User: The target is a putative uroporphyrinogen-III synthase from Roseobacter, possibly a single domain of it: MQKIPLILTRPKGSNAVFEADIAPKVRQHVDFIHSPLLEIVPIDGGYDSTGADHAIFTSANGVKYAPKGNGRRAFCVGEKTTQLARSHGWDAVFAGATVLALKDHVLINRPQGEIHHYSGVFVRGNVAEDLSVAGLRVTNIPLYEQRLLPFSAQALSVLERRAPVVVPLFSPRTAAHFAAIAPAHPQLYVVAMSTAVADSCNEMSPARLIIAREPTAKSMALCVENLVLNHSLG

The starting design is a 74-residue minibinder: EYDLAELLYGDYDSADLEPALRARKRQNAGAPPALRRRMNAEVRAELREYLREQGFTPEDIARAERVVDRILGD

Structure prediction before any mutation:
């Protein structure tokens, strides 16, 4: 029995987790093809030219690209980001599980001096703006961005064949990019995490487009399993 | 480990809610019920805005909120 190609477009770690969600009896019939379509890269000219007395981190990537802490206070959203900031030399505190909670924490604490929010180009939550309106000196320092990637050589090879291929798509942005760069394929089977994801790739005219019942990896995995086990391909 | 901050503010536009919500439930397991409800209301508000910004329809958001209800219990 020929293995069915399954193109995985997420970062390597997320793809590995999704592979584990596929039942073992199904995995033996699937050829997992890794082709991440997004990566995080430092931006040209992204740096902290003035320095700060304190930091705010809302993402692990902010920590990764920021200066070393050298014992300075960092206010962090989320436990993983807090731990990473500590490992990078910051006196990091868990300021909340959300940006809303972090803003409240920082306003109660009212630290003196310059605060830098080290972030990507696109920032959720208006952290620097809202805290500045409230009288703190907070500046957003963009350090990294998302870059769209081409298909891996392995994925291109699969997409150039006429045999069935299954593609789970997890986000509207990735789906739109997939649709923009994919060659026409007569047996493309798409599993979309949501209606928004399906709408982003509709122009590809897939042989089937299946929307998961819930926006979860487990619901996506069930759709893939049903396609493979029920021989709905071809 | 995938946590709520990585879901809401991370640099990938994945909407897999379940691991982050389960981690949050574990983190809050010892909190008083009133505090838990307030913290969960904050999570719901942030999640709704995140999904809207990602282009999720009102129907998609309702599906996501049912997942939240199932896992967090509020």

Where does it sit?

Model: Binder helix 1 lies against target V77, K80, T98 and V99, and the following loop reaches target S59, N61 and S171. Helix 2 meets target R10, helix 3 meets target R124, and helix 4 runs along target S194, T195 and E214. All structures and outcomes here are model predictions, with no experimental test behind them. Each design is compared with the template, the best design so far.

User: The backbone of binder E1 hydrogen-bonds to target K80, and L4 in helix 1 grazes target A97 and T98. What do E1→Y and L4→E do?

Model: Computed binding goes down sharply. Y1 rests against K80 without the hydrogen bond, E4 meets A97, and binder E6 loses its salt bridge to K80. Weaker polar pairing with that lysine may contribute.

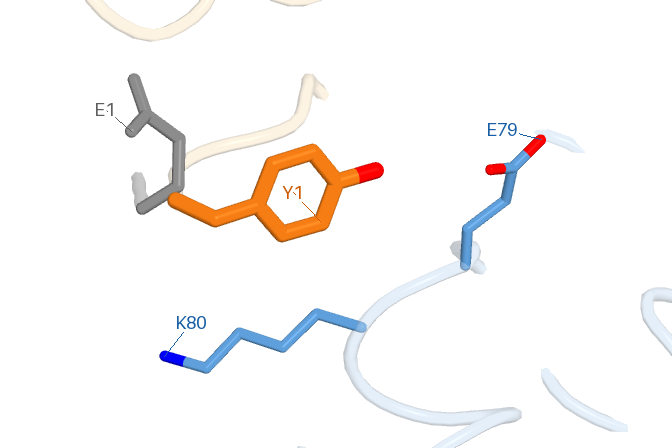
E1→Y beside target E79 and K80, with the old side chain gray, the new one orange and target residues blue. In every panel, a dashed line is a polar contact in that particular model; the text goes by what most predictions agree on, which may be fewer bonds.

User: Binder Y9 in helix 1 nestles among target T58, V77, T98, V99 and R124, bonding to the V99 backbone. D60 in helix 4 hydrogen-bonds to target T195 and A196. What about Y9→F with D60→H?

Model: The pair is predicted to be strongly deleterious, and the binder cannot be placed reliably. Phenylalanine lacks the hydroxyl and histidine the carboxylate, so either loss could matter.

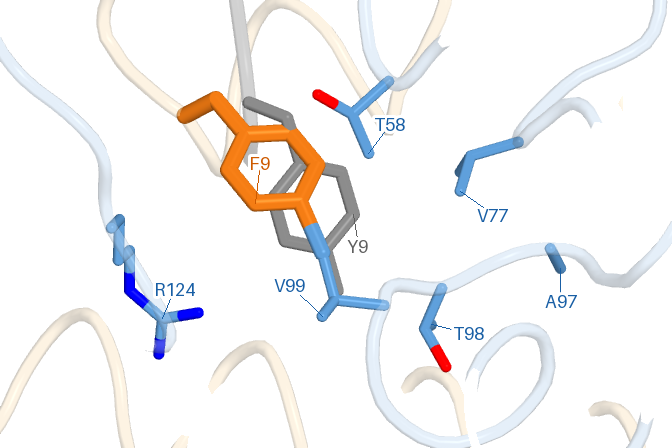
Y9→F with target T58, V77, A97, T98, V99 and R124.

User: And Y9→T at that same spot, with Y12→R, where the loop tyrosine lies against target P11 and I40?

Model: This ranks worse. T9 contacts only target S59, while R12 hydrogen-bonds to target S14. Threonine is probably too short to fill the tyrosine's place or reach V99.

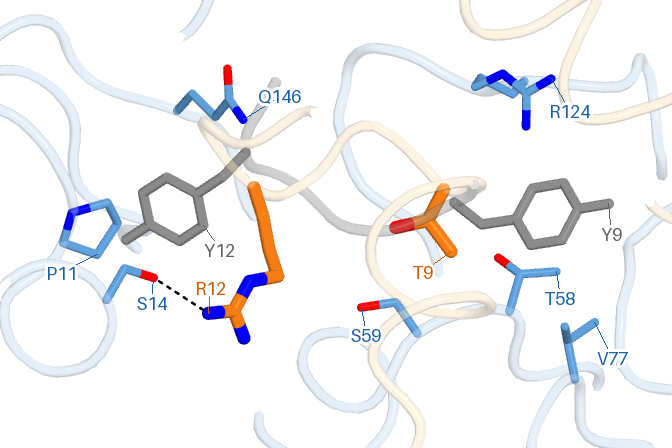
Y9→T and Y12→R with target P11, S14, T58, S59, V77, R124 and Q146.

User: Binder L8 in helix 1 bonds through its backbone to target R124, and E42 in helix 3 sits near the like-charged target D104. How do L8→K and E42→L fare?

Model: Predicted affinity falls steeply. L42 makes no lasting contact, K8 only brushes R124, and binder E46 loses its backbone bond to that arginine. A positive charge beside R124 may outweigh any relief from repulsion.

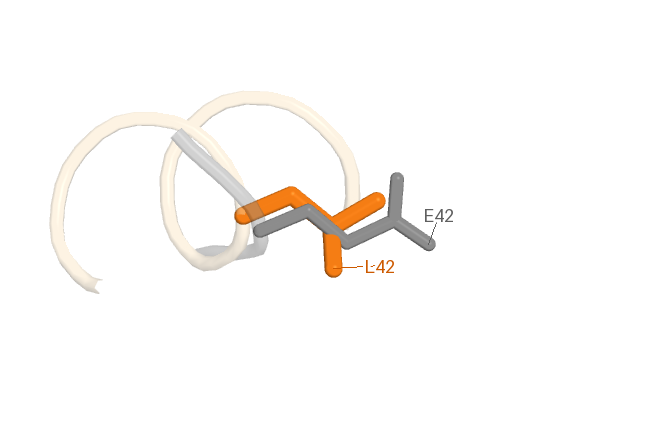
E42→L, with the old binder overlaid on the new pose and no target residue near enough to draw.

User: What about A5→M, where helix 1 touches target V77, with D60→T at the bonds to target T195 and A196?

Model: The modelled interaction gets weaker. M5 reaches V77 and target T98, but binder Y9 loses both, along with its bond to target V99. T60 hardly meets T195. Methionine may crowd the tyrosine, though the lost aspartate bonds could also explain it.

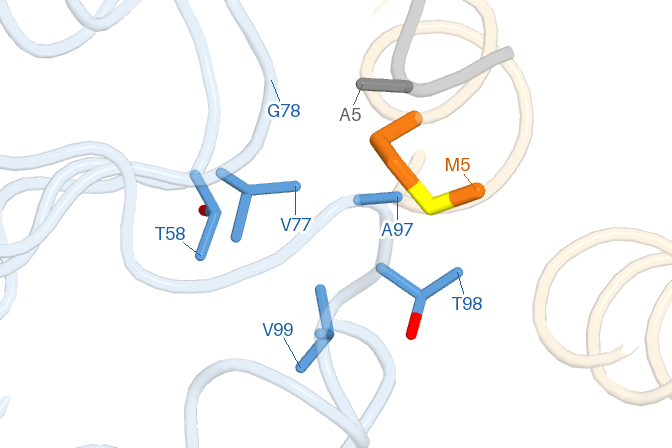
A5→M with target T58, V77, G78, A97, T98 and V99.

User: Binder S14 in helix 2 hydrogen-bonds to target R10, and R70 in helix 4 forms a salt bridge with target E214. What follows from S14→N and R70→E?

Model: Together they are predicted to be neutral. N14 only skims R10, and E70 puts a like charge near E214. Neither original contact seems essential.

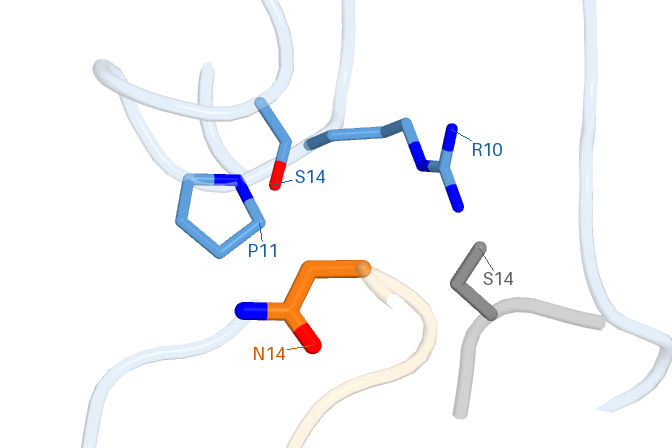
S14→N near target R10, P11 and S14, with the old binder overlaid on the new pose.

User: Binder D16 in helix 2 touches target T216 and bonds to the A217 backbone. What if D16→E accompanies R70→I at the bridge to target E214?

Model: Computed binding is about unchanged, so the starting design remains the template. E16 switches to a salt bridge with target R10, perhaps offsetting its lost contacts. I70 has no steady partner, again suggesting the bridge is dispensable.

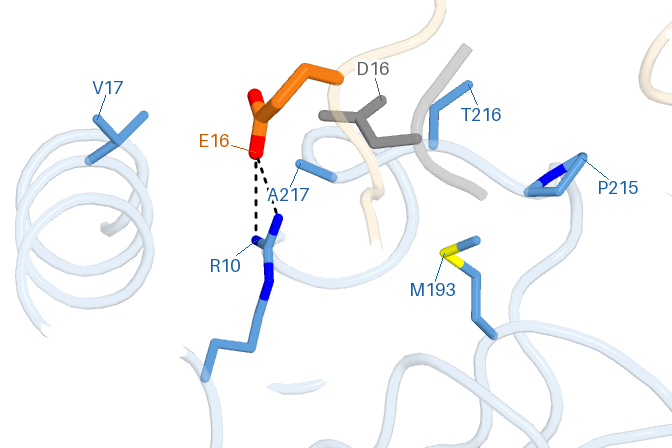
D16→E with target R10, V17, M193, P215, T216 and A217.

User: In the binder's loops, D13 hydrogen-bonds to target S171, and F56 lies against target P172, S194 and A196. What do D13→W and F56→W give?

Model: Predicted affinity rises, and this becomes the template. W13 covers target P11 and L38 and bonds through its backbone to target R10. W56 keeps S194 and A196 and trades P172 for target P215. The larger rings plausibly bury more nonpolar surface, though their shares cannot be separated.

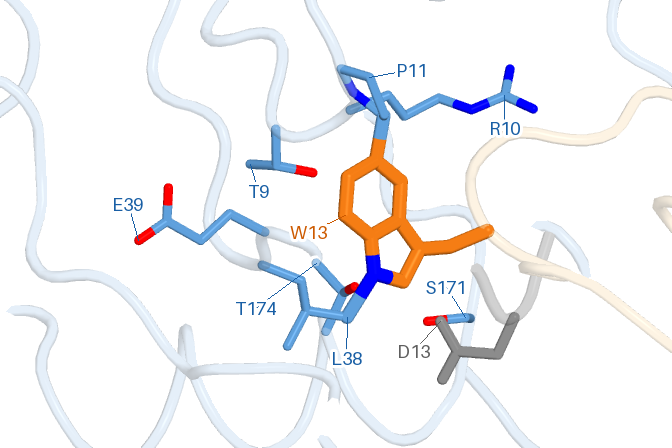
D13→W with target T9, R10, P11, L38, E39, S171 and T174.

User: What about W56→H at that patch, plus A64→I, where helix 4 just reaches target P215?

Model: The design ranks worse. I64 settles against P215, but H56 retains only target A196. The smaller, more polar ring probably covers the patch less well.

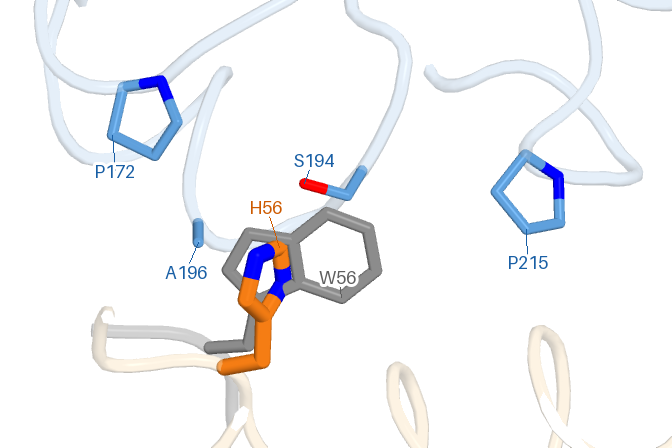
W56→H with target P172, S194, A196 and P215.

User: Binder E6 in helix 1 now leans on target K80, and Y12 only grazes target F170, S171 and M193. How about E6→D and Y12→S?

Model: Computed binding goes up, and both mutations enter the template. D6 hydrogen-bonds to the backbone of target A60, S12 has no steady contact, and binder D11 regains target I40. The shorter acid may fit better, or shedding an underused ring may let the loop settle.

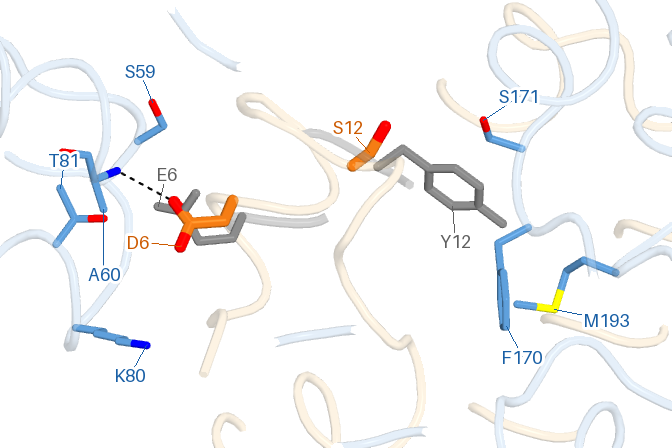
E6→D and Y12→S with target S59, A60, K80, T81, F170, S171 and M193.

User: Binder D6 holds target A60, and W13 covers target R10, P11 and L38. What happens with the reversions D6→E and W13→D?

Model: They are predicted to be deleterious. E6 still bonds to A60, but D13 only brushes its neighbors, and binder A15 loses its backbone bond to R10. Lost contact around R10, with nothing replacing it, may be the cost.

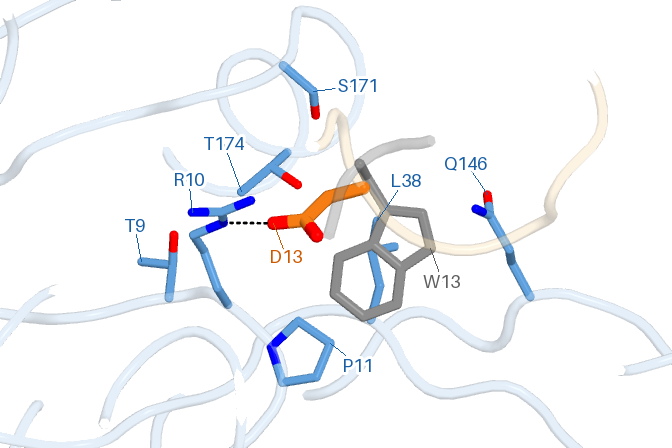
W13→D with target T9, R10, P11, L38, Q146, S171 and T174.

User: And L8→V at the backbone bond to target R124, with L17→M, where helix 2 skims target P215?

Model: The modelled interaction gets much weaker. V8 loses the bond, and M17 finds no regular partner. Valine suits helices less than leucine and may shift the backbone. Like lysine, it fails to hold R124.

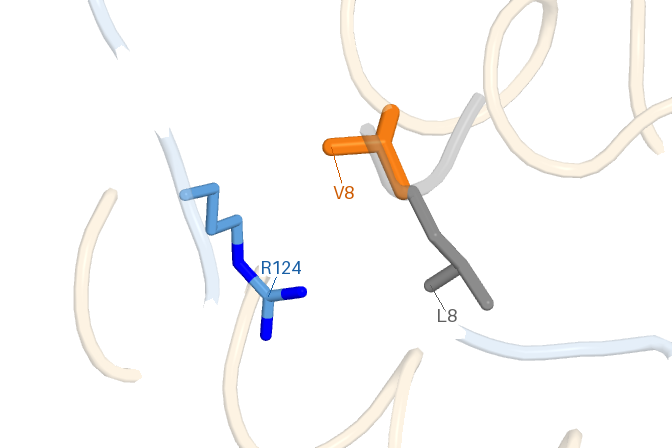
L8→V beside target R124.

User: Binder S14 now touches target P11 and makes backbone bonds to target R10 and S14. What about S14→W, with R70→K at the bridge to target E214?

Model: Predicted affinity falls. K70 keeps the bridge, but W14 only grazes target F170, and binder W13 and A15 lose their backbone bonds to R10. A second bulky ring may not fit this stretch.

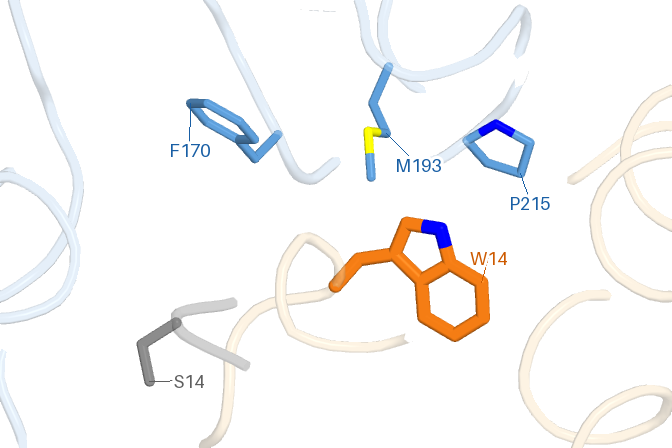
S14→W near target F170, M193 and P215, with the old binder overlaid on the new pose.

User: Binder E49 in helix 3 lightly touches target R124, as A64 does target P215. What do E49→T and A64→L do?

Model: Computed binding goes down. T49 stays marginal, L64 rests against P215, and binder W13 loses target R10. Both larger residues at 64 gain P215 in designs that rank worse, but the contacts leave the cause unclear.

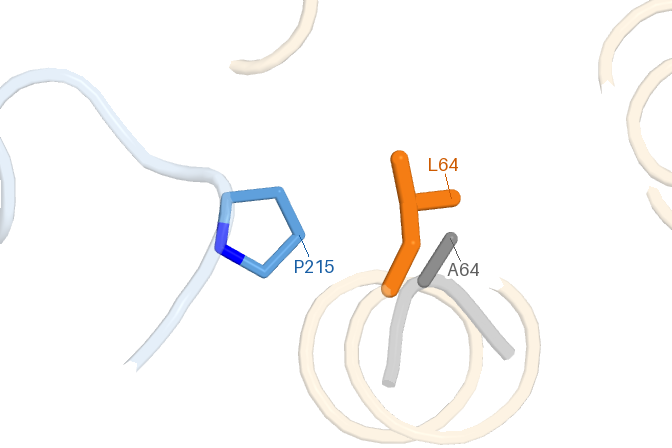
A64→L beside target P215.

User: Binder D6 bonds to the target A60 backbone, and the backbone of A15 in helix 2 bonds to target R10. How do D6→L and A15→G rank?

Model: They rank far worse. Both bonds vanish, and binder W13 loses R10 and target P11. Leucine's side chain cannot hydrogen-bond, and glycine may loosen the helix.

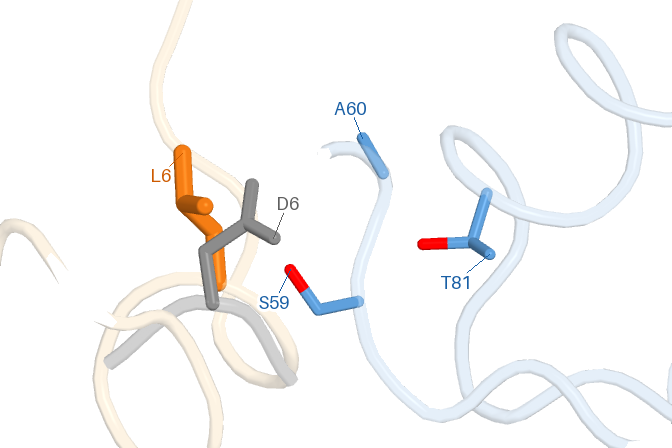
D6→L with target S59, A60 and T81.

User: Binder E1 bonds to target K80, and D3 in the same loop bonds to the backbone of target K80 and T81. What about E1→Q and D3→E?

Model: The modelled interaction gets weaker. Q1 scarcely meets K80, E3 bonds to the backbone of target E79 and K80, and binder D6 loses target A60. Less negative charge near the lysine, or a shifted helix 1, could be responsible.

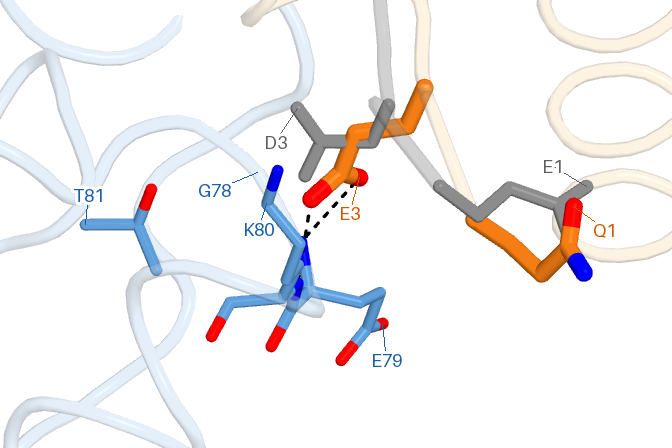
D3→E and E1→Q with target G78, E79, K80 and T81.

User: Binder W13 covers target R10, P11 and L38, while binder S14 makes its backbone bonds alongside. What comes of W13→D with S14→L?

Model: The pair is predicted to be beneficial and becomes the template. D13 forms a salt bridge with R10, and L14 lies against target M193. Since W13→D also appears in a design that ranks worse, context seems to matter: leucine may position the aspartate while adding nonpolar contact.

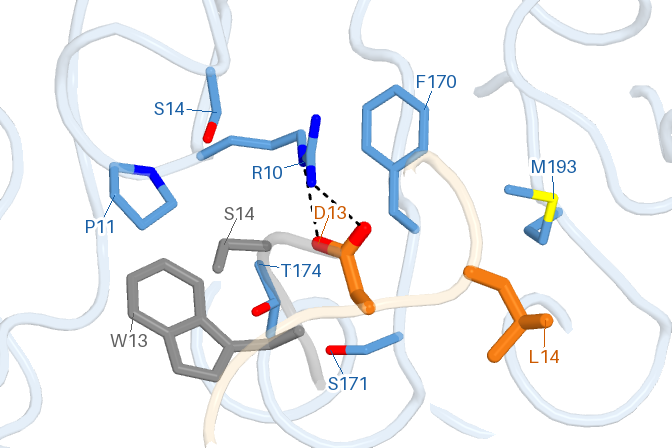
W13→D and S14→L with target R10, P11, S14, F170, S171, T174 and M193.

User: Which design is best overall?

Model: That one, which carries E6→D, Y12→S, S14→L and F56→W, ranks far better than the start and has a confidently predicted interface: EYDLADLLYGDSDLADLEPALRARKRQNAGAPPALRRRMNAEVRAELREYLREQGWTPEDIARAERVVDRILGD

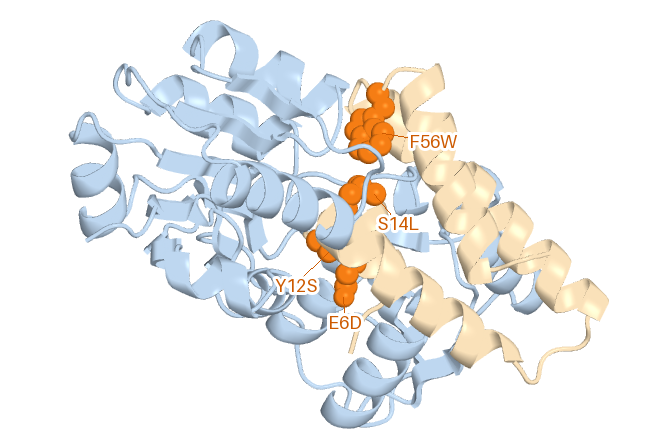
The final complex, with the target pale blue, the binder pale orange and side chains that differ from the start as orange spheres.

User: What does this target want from a binder?

Model: The predictions favor acidic side chains facing the target's basic residues: binder D3 and D6 at K80, D13 and D16 at R10, and E46 and E53 at R124. They favor binder Y9 against target V77 and V99, L8 holding its backbone to R124, and D11 and D60 hydrogen-bonding to target N61 and T195. Nonpolar contact comes from binder L14 on target M193 and W56 between target A196 and P215. Binder position 70 appears tolerant.

Because the mutations come in pairs, the cautions are inferences. The predictions argue against replacing binder E1, L8, Y9 or D60, adding bulk at 5 or 64, and placing leucine at 6, tryptophan at 14, glycine at 15 or histidine at 56.